Sequence changes in a minibinder against pyridoxal phosphate homeostasis protein

The target is pyridoxal phosphate homeostasis protein from Porphyromonas.

Target sequence: MKKELGDCCRLVAVSKFHPSGSIREAYRAGQRIFGENRAQELVAKYDELKDELKDVEWHFIGSLQSNKVKFLVPFVSLIQSVSSQKLLDEIEKQAAKIDRVVDILLEVHVAKEETKSGFSVNDVYQVVKTFIESGLYRHIRLRGLMTMATNTDDEQLIRHEFHSVSELFYRIKRDFALPDFDELSMGMSNDYPLAIAEGATLVRIGTSIFGEREYNVDSNKK

Starting binder, the first template: MSERAKKYKKQLEQAYEIAKKMSKDIFQNFANIIRVTLIMEGASDEEKAIVEKTIQKYWKELNQ

Modelled complex:
């Protein structure tokens, strides 16, 4: 069982700040999944590349404001960062308007940083229960969970955090009989080997330029 | 050897140790991740070749 968890891990290549030439080169090498953390940039890249790179899966992996949902639901392959009931409801509303089923992950907060997004472990379980029991989300397919670990060199803490989300993921699969609940998105440039060891099915990796990344974005934003 | 090649050789060593404990097929996931990341970073042909040689070395060791 544990040996099979990491065997099917796929890369989400984070394309923020990359020229389209790098995206095209990765595509020619077989890469199909690209991720963006800002809605306007995702829309722009989709519009630029959609006719050329027709089978790209675009993932949204950043904070999603409700007023931006309508721009993504026509084409997005996966929204990984659903961290509130309000956002879940807005996705259903906008997807229903165009009669499209949108795949999502629920974001779980386990990191020590208070500024990281996500439902608490207990809250996300209740969100899934309500999702299933209400029958109101006909235009959403719940595909799994997403998380980020604490930004630290403490590998023991990182593995513990990933393990707890993996345990939650399998508890949800067991309790609710969800056949499409098959994605566990965790692990980034600094910790993805540990995430794969703990059963990640998607890892989200930027470059060194992207790794100016969260801390450089924080310094630019104050 | 460049700092980029050193970084990914170190990651491949970690991937090898994980694969020994779990399954050799996990190593292919790591290798593919590193190959695409090199492309996205604009790595030189020399850097790509060094990393690919390291991938093949560990793959051979995992299959012995």
């Amino acid at each position: 069982m544990k040996k099979e968890l990491g065997d099917c891990c796929r890369l989400v290549a984070v394309s923020k700040f990359h020229p389209s030439g790098s995206i095209r080169e990765a595509y020619r090498a077989g890469q199909r999944i690209f991720g963006e953390n800002r809605a306007q940039e995702l829309v722009a890249k989709y519009d630029e590349l959609k006719d050329e790179l027709k089978d790209v899966e675009w993932h949204f992996i950043g904070s999603l404001q409700s007023n931006k949902v309508k721009f993504l639901v026509p084409f997005v392959s996966l929204i990984q960062s659903v961290s509130s009931q309000k956002l879940l409801d807005e996705i259903e509303k906008q997807a229903a308007k165009i009669d499209r089923v949108v795949d999502i992950l629920l974001e779980v907060h386990v990191a020590k940083e208070e500024t990281k997004s996500g439902f608490s472990v207990n809250d996300v379980y209740q969100v899934v229960k309500t999702f299933i029991e209400s029958g109101l989300y006909r235009h959403i397919r719940l595909r799994g969970l997403m998380t980020m670990a604490t930004n630290t060199d403490d590998e023991q803490l990182i593995r513990h955090e990933f393990h707890s989300v993996s345990e939650l993921f399998y508890r949800i699969k067991r309790d609710f009989a969800l056949p499409d609940f098959d994605e566990l998105s965790m692990g980034m440039s600094n910790d993805y080997p540990l995430a794969i060891a703990e059963g990640a099915t998607l890892v989200r990796i930027g470059t060194s330029i992207f790794g100016e990344r969260e801390y450089n974005v924080d310094s630019n934003k104050k | 050897m460049s700092e980029r090649a050193k970084k990914y050789k170190k990651q491949l060593e970690q991937a090898y140790e994980i694969a020994k404990k779990m399954s050799k097929d996990i190593f292919q996931n790591f290798a593919n991740i590193i190959r695409v990341t090199l492309i996205m970073e604009g790595a030189s042909d020399e850097e790509k070749a060094i990393v690919e040689k390291t991938i093949q070395k560990y793959w051979k060791e995992l299959n012995q």

All structures here are computed, and calculation alone decides whether a substitution strengthens, weakens or preserves binding.

Problem: What happens when the binder's second helix receives Ile26Leu, Phe30Asp and Ile39Leu?

Solution: The calculation strongly disfavors this mutant and cannot place it reliably on the target. In the template, Phe30 rests against the target's Tyr192, Pro193 and Ile196, Ile39 meets Glu25 and Ala26, and Ile26 only grazes the surface. A charged aspartate on that largely nonpolar patch is the likeliest culprit, though it is not tested alone.

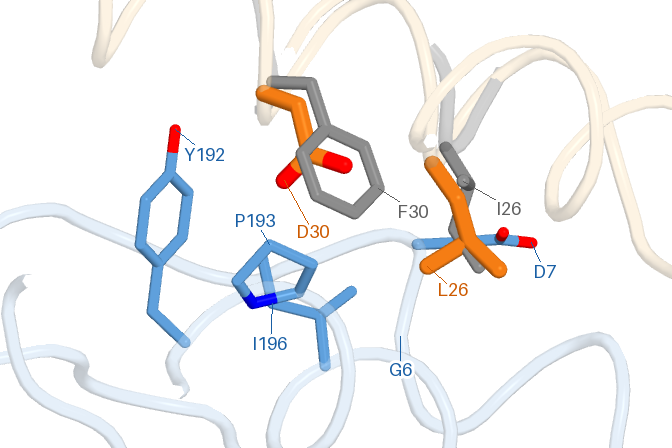
Phe30Asp and Ile26Leu, overlaid on the template's pose near target Tyr192, Pro193 and Ile196, with old side chains gray, new ones orange and target residues blue. In every panel, a dashed line is a polar contact in that particular model; the description keeps to bonds found in a majority of the models.

Problem: How does Asn29Gln, which lengthens an amide in the same helix, fare?

Solution: It comes out far behind in the prediction. Asn29 hydrogen-bonds to the backbone of the target's Asp7 and touches Cys9. Glutamine keeps both contacts, bonds to the Cys9 backbone too, and reaches Cys8. These added contacts leave the decline unexplained.

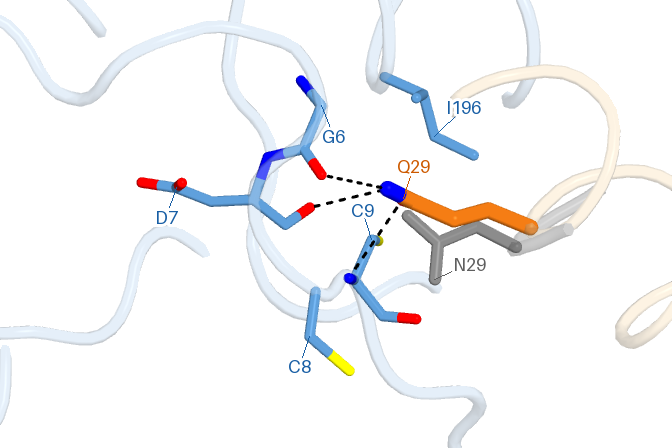
Asn29Gln beside target Asp7, Cys8 and Cys9.

Problem: What follows from shrinking two neighboring side chains with Asn29Ala and Phe30Val?

Solution: The modelled interface improves, and this mutant becomes the template. Ala29 gives up the hydrogen bond and only brushes the target's Cys9 and Ile196, while Val30 still covers Tyr192 and Pro193. Elsewhere, binder Gln14 gains a hydrogen bond to target Glu155, and binder Lys48 loses its salt bridge to target Glu25. Smaller side chains may let the helix settle better, but the credit belongs to the pair.

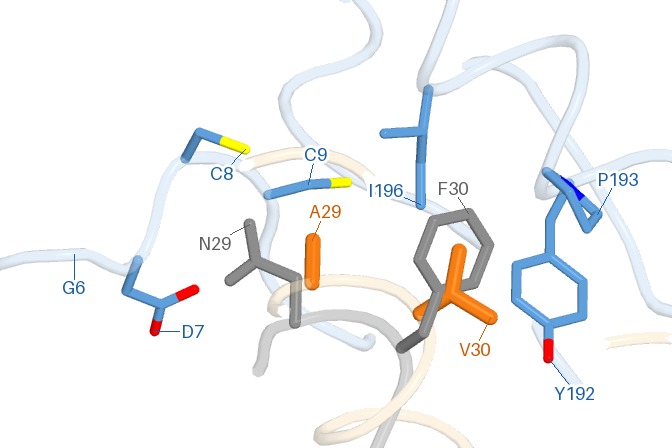
Asn29Ala and Phe30Val near target Cys9, Tyr192, Pro193 and Ile196.

Problem: What do Ala29Pro and Glu41Gln do to this template?

Solution: The mutant is expected to be a weaker binder and is set aside. Pro29 makes fuller contact with the target's Ile196, but proline lacks the backbone NH that a helix relies on. At the far end of the helix, Gln41 only skims target Thr207, where Glu41 lay snugly. Either change could be responsible.

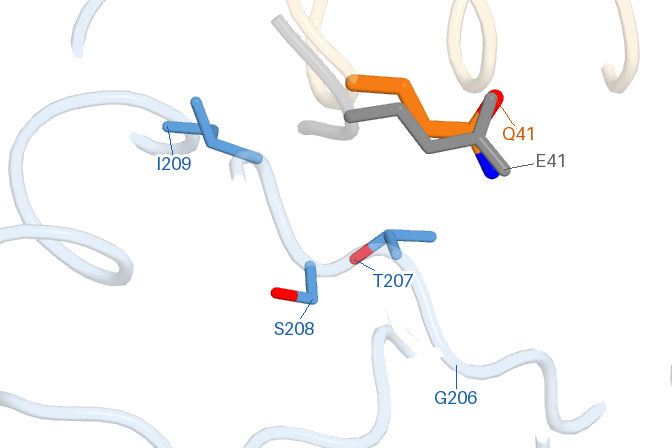
Glu41Gln beside target Thr207, Ser208 and Ile209.

Problem: What about Met22Glu in the first helix, with Thr54Glu in the third?

Solution: The calculation disfavors the pair. Glu22 trades methionine's contact with the target's Ala197 for a salt bridge to Arg159, and position 54 stays off the target. Perhaps the bridge fails to repay the lost packing, or Glu54 affects the binder's own fold.

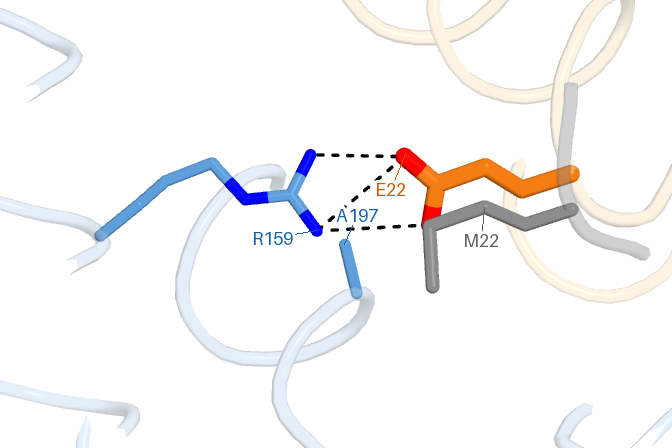
Met22Glu near target Arg159 and Ala197.

Problem: How does the interface respond to Ile33Asn, midway along the second helix?

Solution: The substitution is predicted to be severely damaging, and no dependable bound arrangement emerges. Ile33 nestles among the target's Leu11, Tyr192 and Val203. Asparagine is not much smaller, but its amide probably sheds water there without finding hydrogen-bond partners in return.

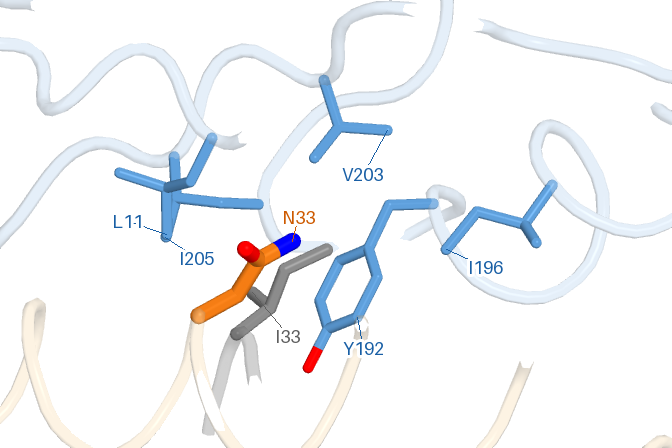
Ile33Asn among target Leu11, Tyr192 and Val203.

Problem: One helical turn further on, what does Thr37Ile bring?

Solution: It comes out ahead in the prediction and is carried forward. Thr37 has only glancing contact with the target's Leu11, Ile205 and Thr207. Isoleucine settles against Ile205 and Ile209, and as the binder shifts, its Met40 and Glu41 also reach Ile209. Replacing a hydroxyl with a larger hydrocarbon group plausibly suits these nonpolar neighbors.

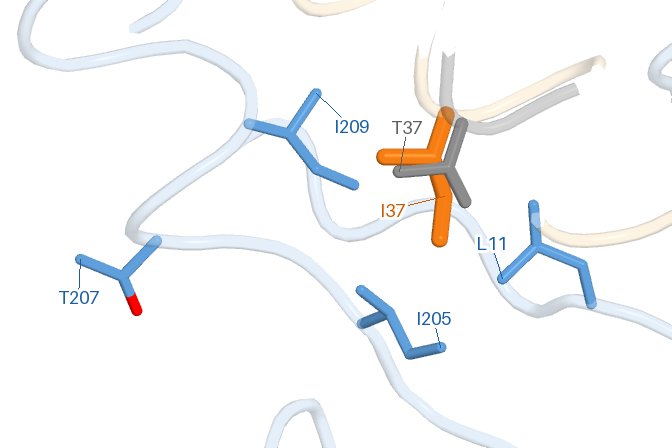
Thr37Ile near target Leu11, Ile205, Thr207 and Ile209.

Problem: What results from combining Glu13Lys, Met22Gln and Gln28Leu?

Solution: The combination is predicted to be advantageous and becomes the template. Met22, by now only loosely engaged, gives way to a glutamine that hydrogen-bonds to the target's Arg159 and the backbone of Ala197. The binder shifts again, leaving target Ile209 and regaining Thr207 through Glu41. Positions 13 and 28 make no lasting target contact, so Gln22 is the natural explanation, although its effect is not isolated.

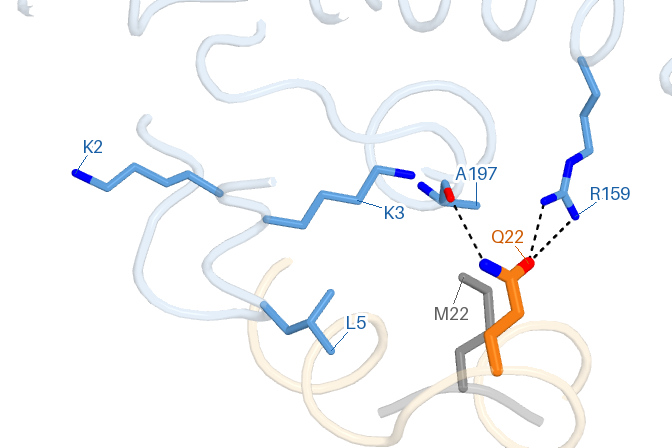
Met22Gln near target Arg159 and Ala197.

Problem: How do Gln14Glu and Ile18Ala in the first helix fare alongside Ser23His in the following loop?

Solution: The modelled interface deteriorates sharply. Gln14 hydrogen-bonds to the target's Glu155, whereas Glu14 brings a like charge close to it. Ile18 spans target Pro193 and Ala197, while alanine scarcely reaches the latter. Position 23 stays clear of the target. Repulsion and lost packing may both contribute.

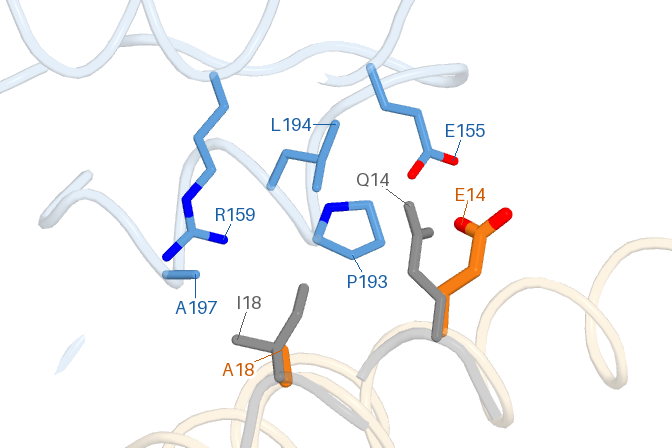
Gln14Glu and Ile18Ala near target Glu155, Pro193 and Ala197.

Problem: What happens with two large rings, Gln22Trp and Ile26Trp?

Solution: This mutant is expected to bind much more weakly. Trp22 forfeits both of glutamine's hydrogen bonds, and Trp26 meets the target's Ile196 as isoleucine already did. The binder moves, and its Gln11, Ile18 and Asp25 lose contacts with target Ser189, Ala197 and Leu5, respectively. The added bulk may be displacing it.

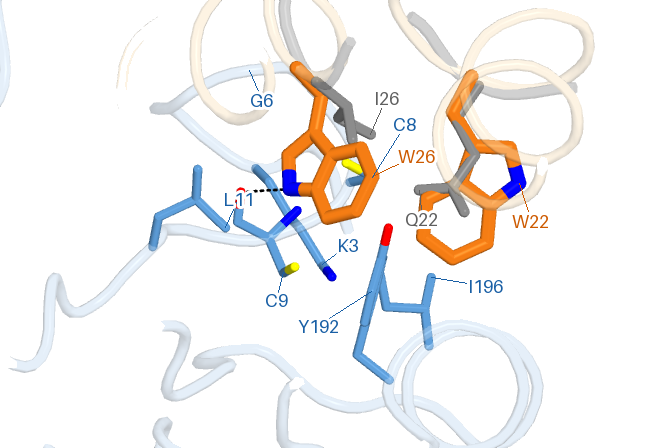
Gln22Trp and Ile26Trp near target Lys3 and Ile196, with the template overlaid on the mutant's pose.

Problem: What does Met40Val do near the end of the second helix?

Solution: It is predicted to be tolerated, with no clear gain, so the template stays. Met40 contacts the target's Ala13, Ala26 and Thr207; valine keeps Ala26 and finds Gln31 and Ile209. As the binder shifts, new contacts at its positions 30, 32 and 33 apparently offset losses at 18, 22 and 26.

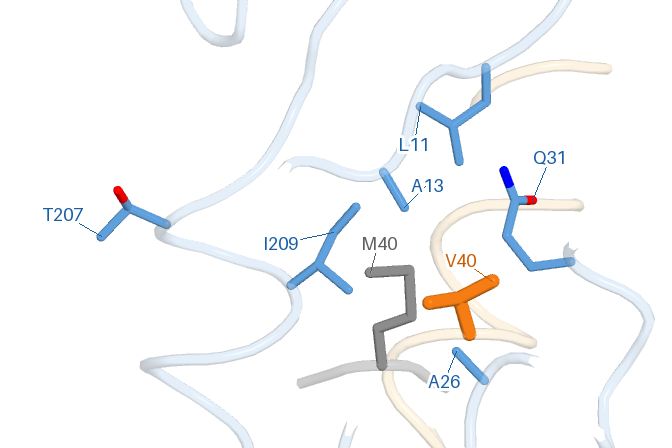
Met40Val among target Ala13, Ala26, Gln31, Thr207 and Ile209.

Problem: What is the effect of Ile37Gly?

Solution: It falls behind in the prediction. Without a side chain, position 37 loses its hold on the target's Ile205, and glycine may also loosen the helix. Along with the threonine comparison, this suggests that the site rewards nonpolar bulk.

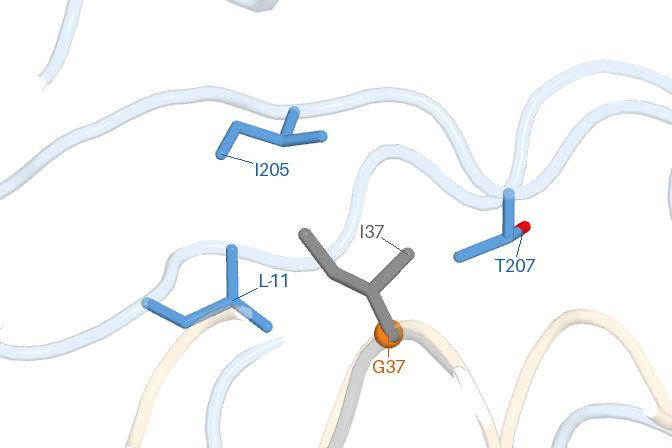
Ile37Gly near target Leu11, Ile205 and Thr207.

Problem: How does Met40Phe fare with Gly42Trp in the adjoining loop?

Solution: Predicted binding is about unchanged, and neither substitution is kept. Phe40 touches a broader patch than methionine, including the target's Val14, His18, Ile23 and Phe34. Trp42 reaches Pro19, Gly21 and Ser22, where glycine made no contact. A wider footprint, then, does not guarantee a better prediction.

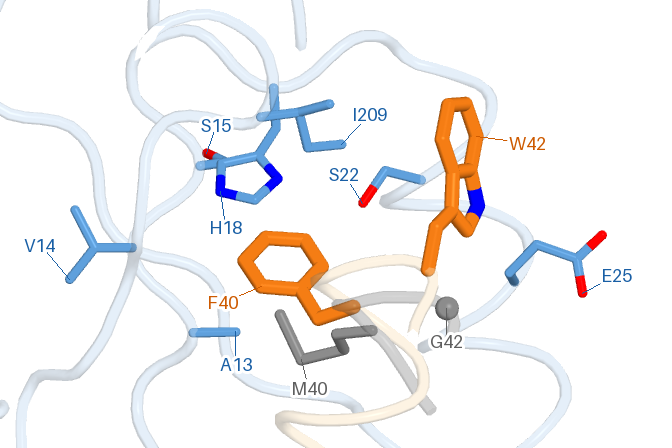
Met40Phe and Gly42Trp near target Ala13, Val14, His18 and Ser22.

Problem: What comes of Lys7Arg, early in the first helix?

Solution: The calculation is essentially indifferent, and the template stands. The positive charge is conserved, and neither side chain makes lasting contact with the target.

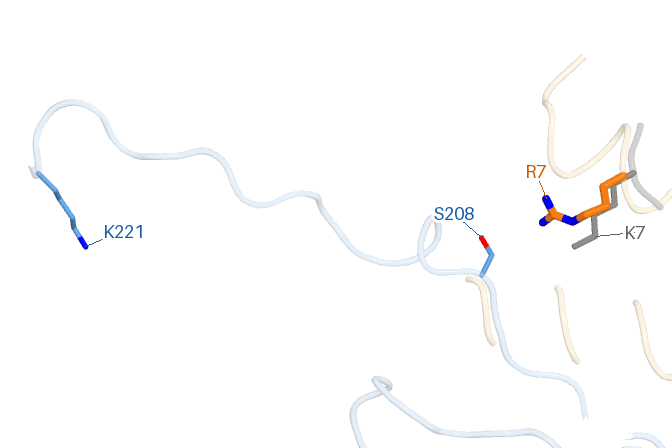
Lys7Arg with target Ser208 and Lys221.

Problem: And if that charge is reversed by Lys7Glu, together with Glu41Asp?

Solution: The modelled interface holds about level, so the template is retained. Glu7 now touches the target's Ile209 and Phe210. The shorter Asp41 exchanges contact with Thr207 for a hydrogen bond to the Ser208 backbone. These peripheral positions seem to allow some choice.

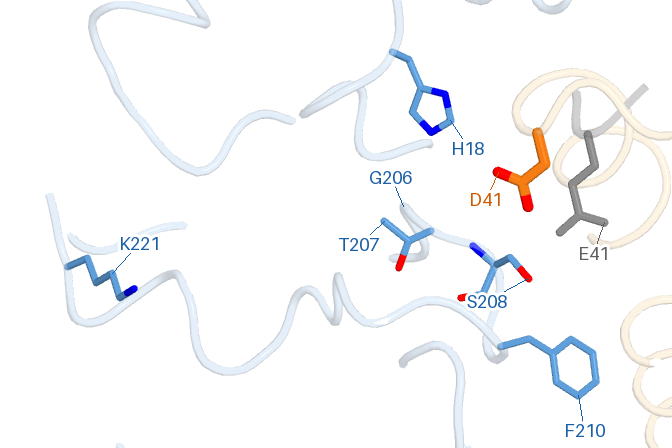
Glu41Asp near target Thr207 and Ser208.

Problem: What do Ile18Gln, Gln22Asn and Asp25Leu do together?

Solution: They are heavily disfavored by the calculation. Gln18 hydrogen-bonds to the target's Arg159 but leaves Pro193. Asn22, shorter than glutamine by one carbon, loses steady target contact, presumably for lack of reach. Leu25 gives up aspartate's contact with target Leu5 and only grazes Cys8. The blame cannot be apportioned.

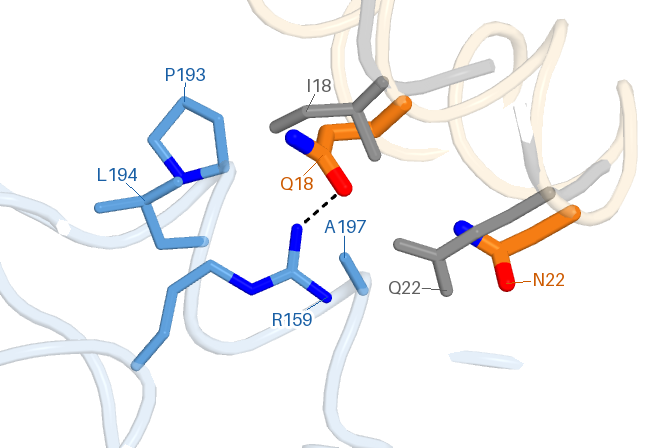
Ile18Gln and Gln22Asn near target Arg159, Pro193 and Ala197.

The best design overall carries Glu13Lys, Met22Gln, Gln28Leu, Asn29Ala, Phe30Val and Thr37Ile. It has a confidently modelled interface and comes out far ahead of the starting binder in the prediction.

Final sequence: MSERAKKYKKQLKQAYEIAKKQSKDIFLAVANIIRVILIMEGASDEEKAIVEKTIQKYWKELNQ

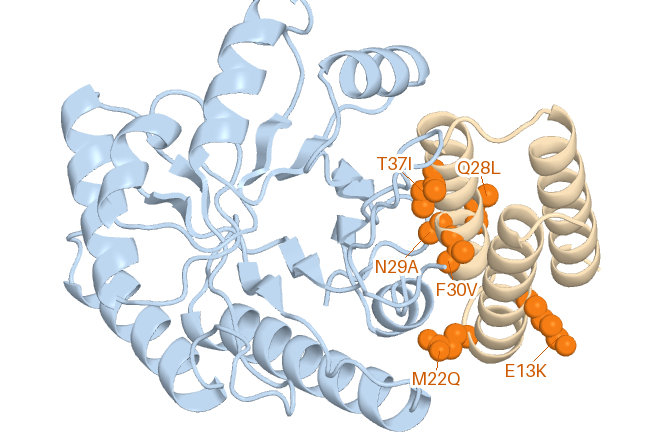
The final complex, with the target pale blue, the binder pale orange and side chains that differ from the start shown as orange spheres.

The predictions favor a nonpolar face on the binder's second helix: Val30 against target Tyr192 and Pro193, Ile33 against Leu11 and Tyr192, and Ile37 against Ile205, with a small alanine at 29. Position 40 accepts nonpolar side chains of several sizes. In the first helix, the favored design sets Ile18 over target Pro193 and Ala197, flanked by neutral glutamines, with Gln14 bonding to Glu155 and Gln22 reaching Arg159 and the Ala197 backbone.

The clearest things to avoid are asparagine at 33, glutamine at 29 and glycine at 37. Combined substitutions also caution against acids at 14, 22 or 30, proline at 29, alanine or glutamine at 18, a shorter amide at 22, and tryptophans at 22 and 26.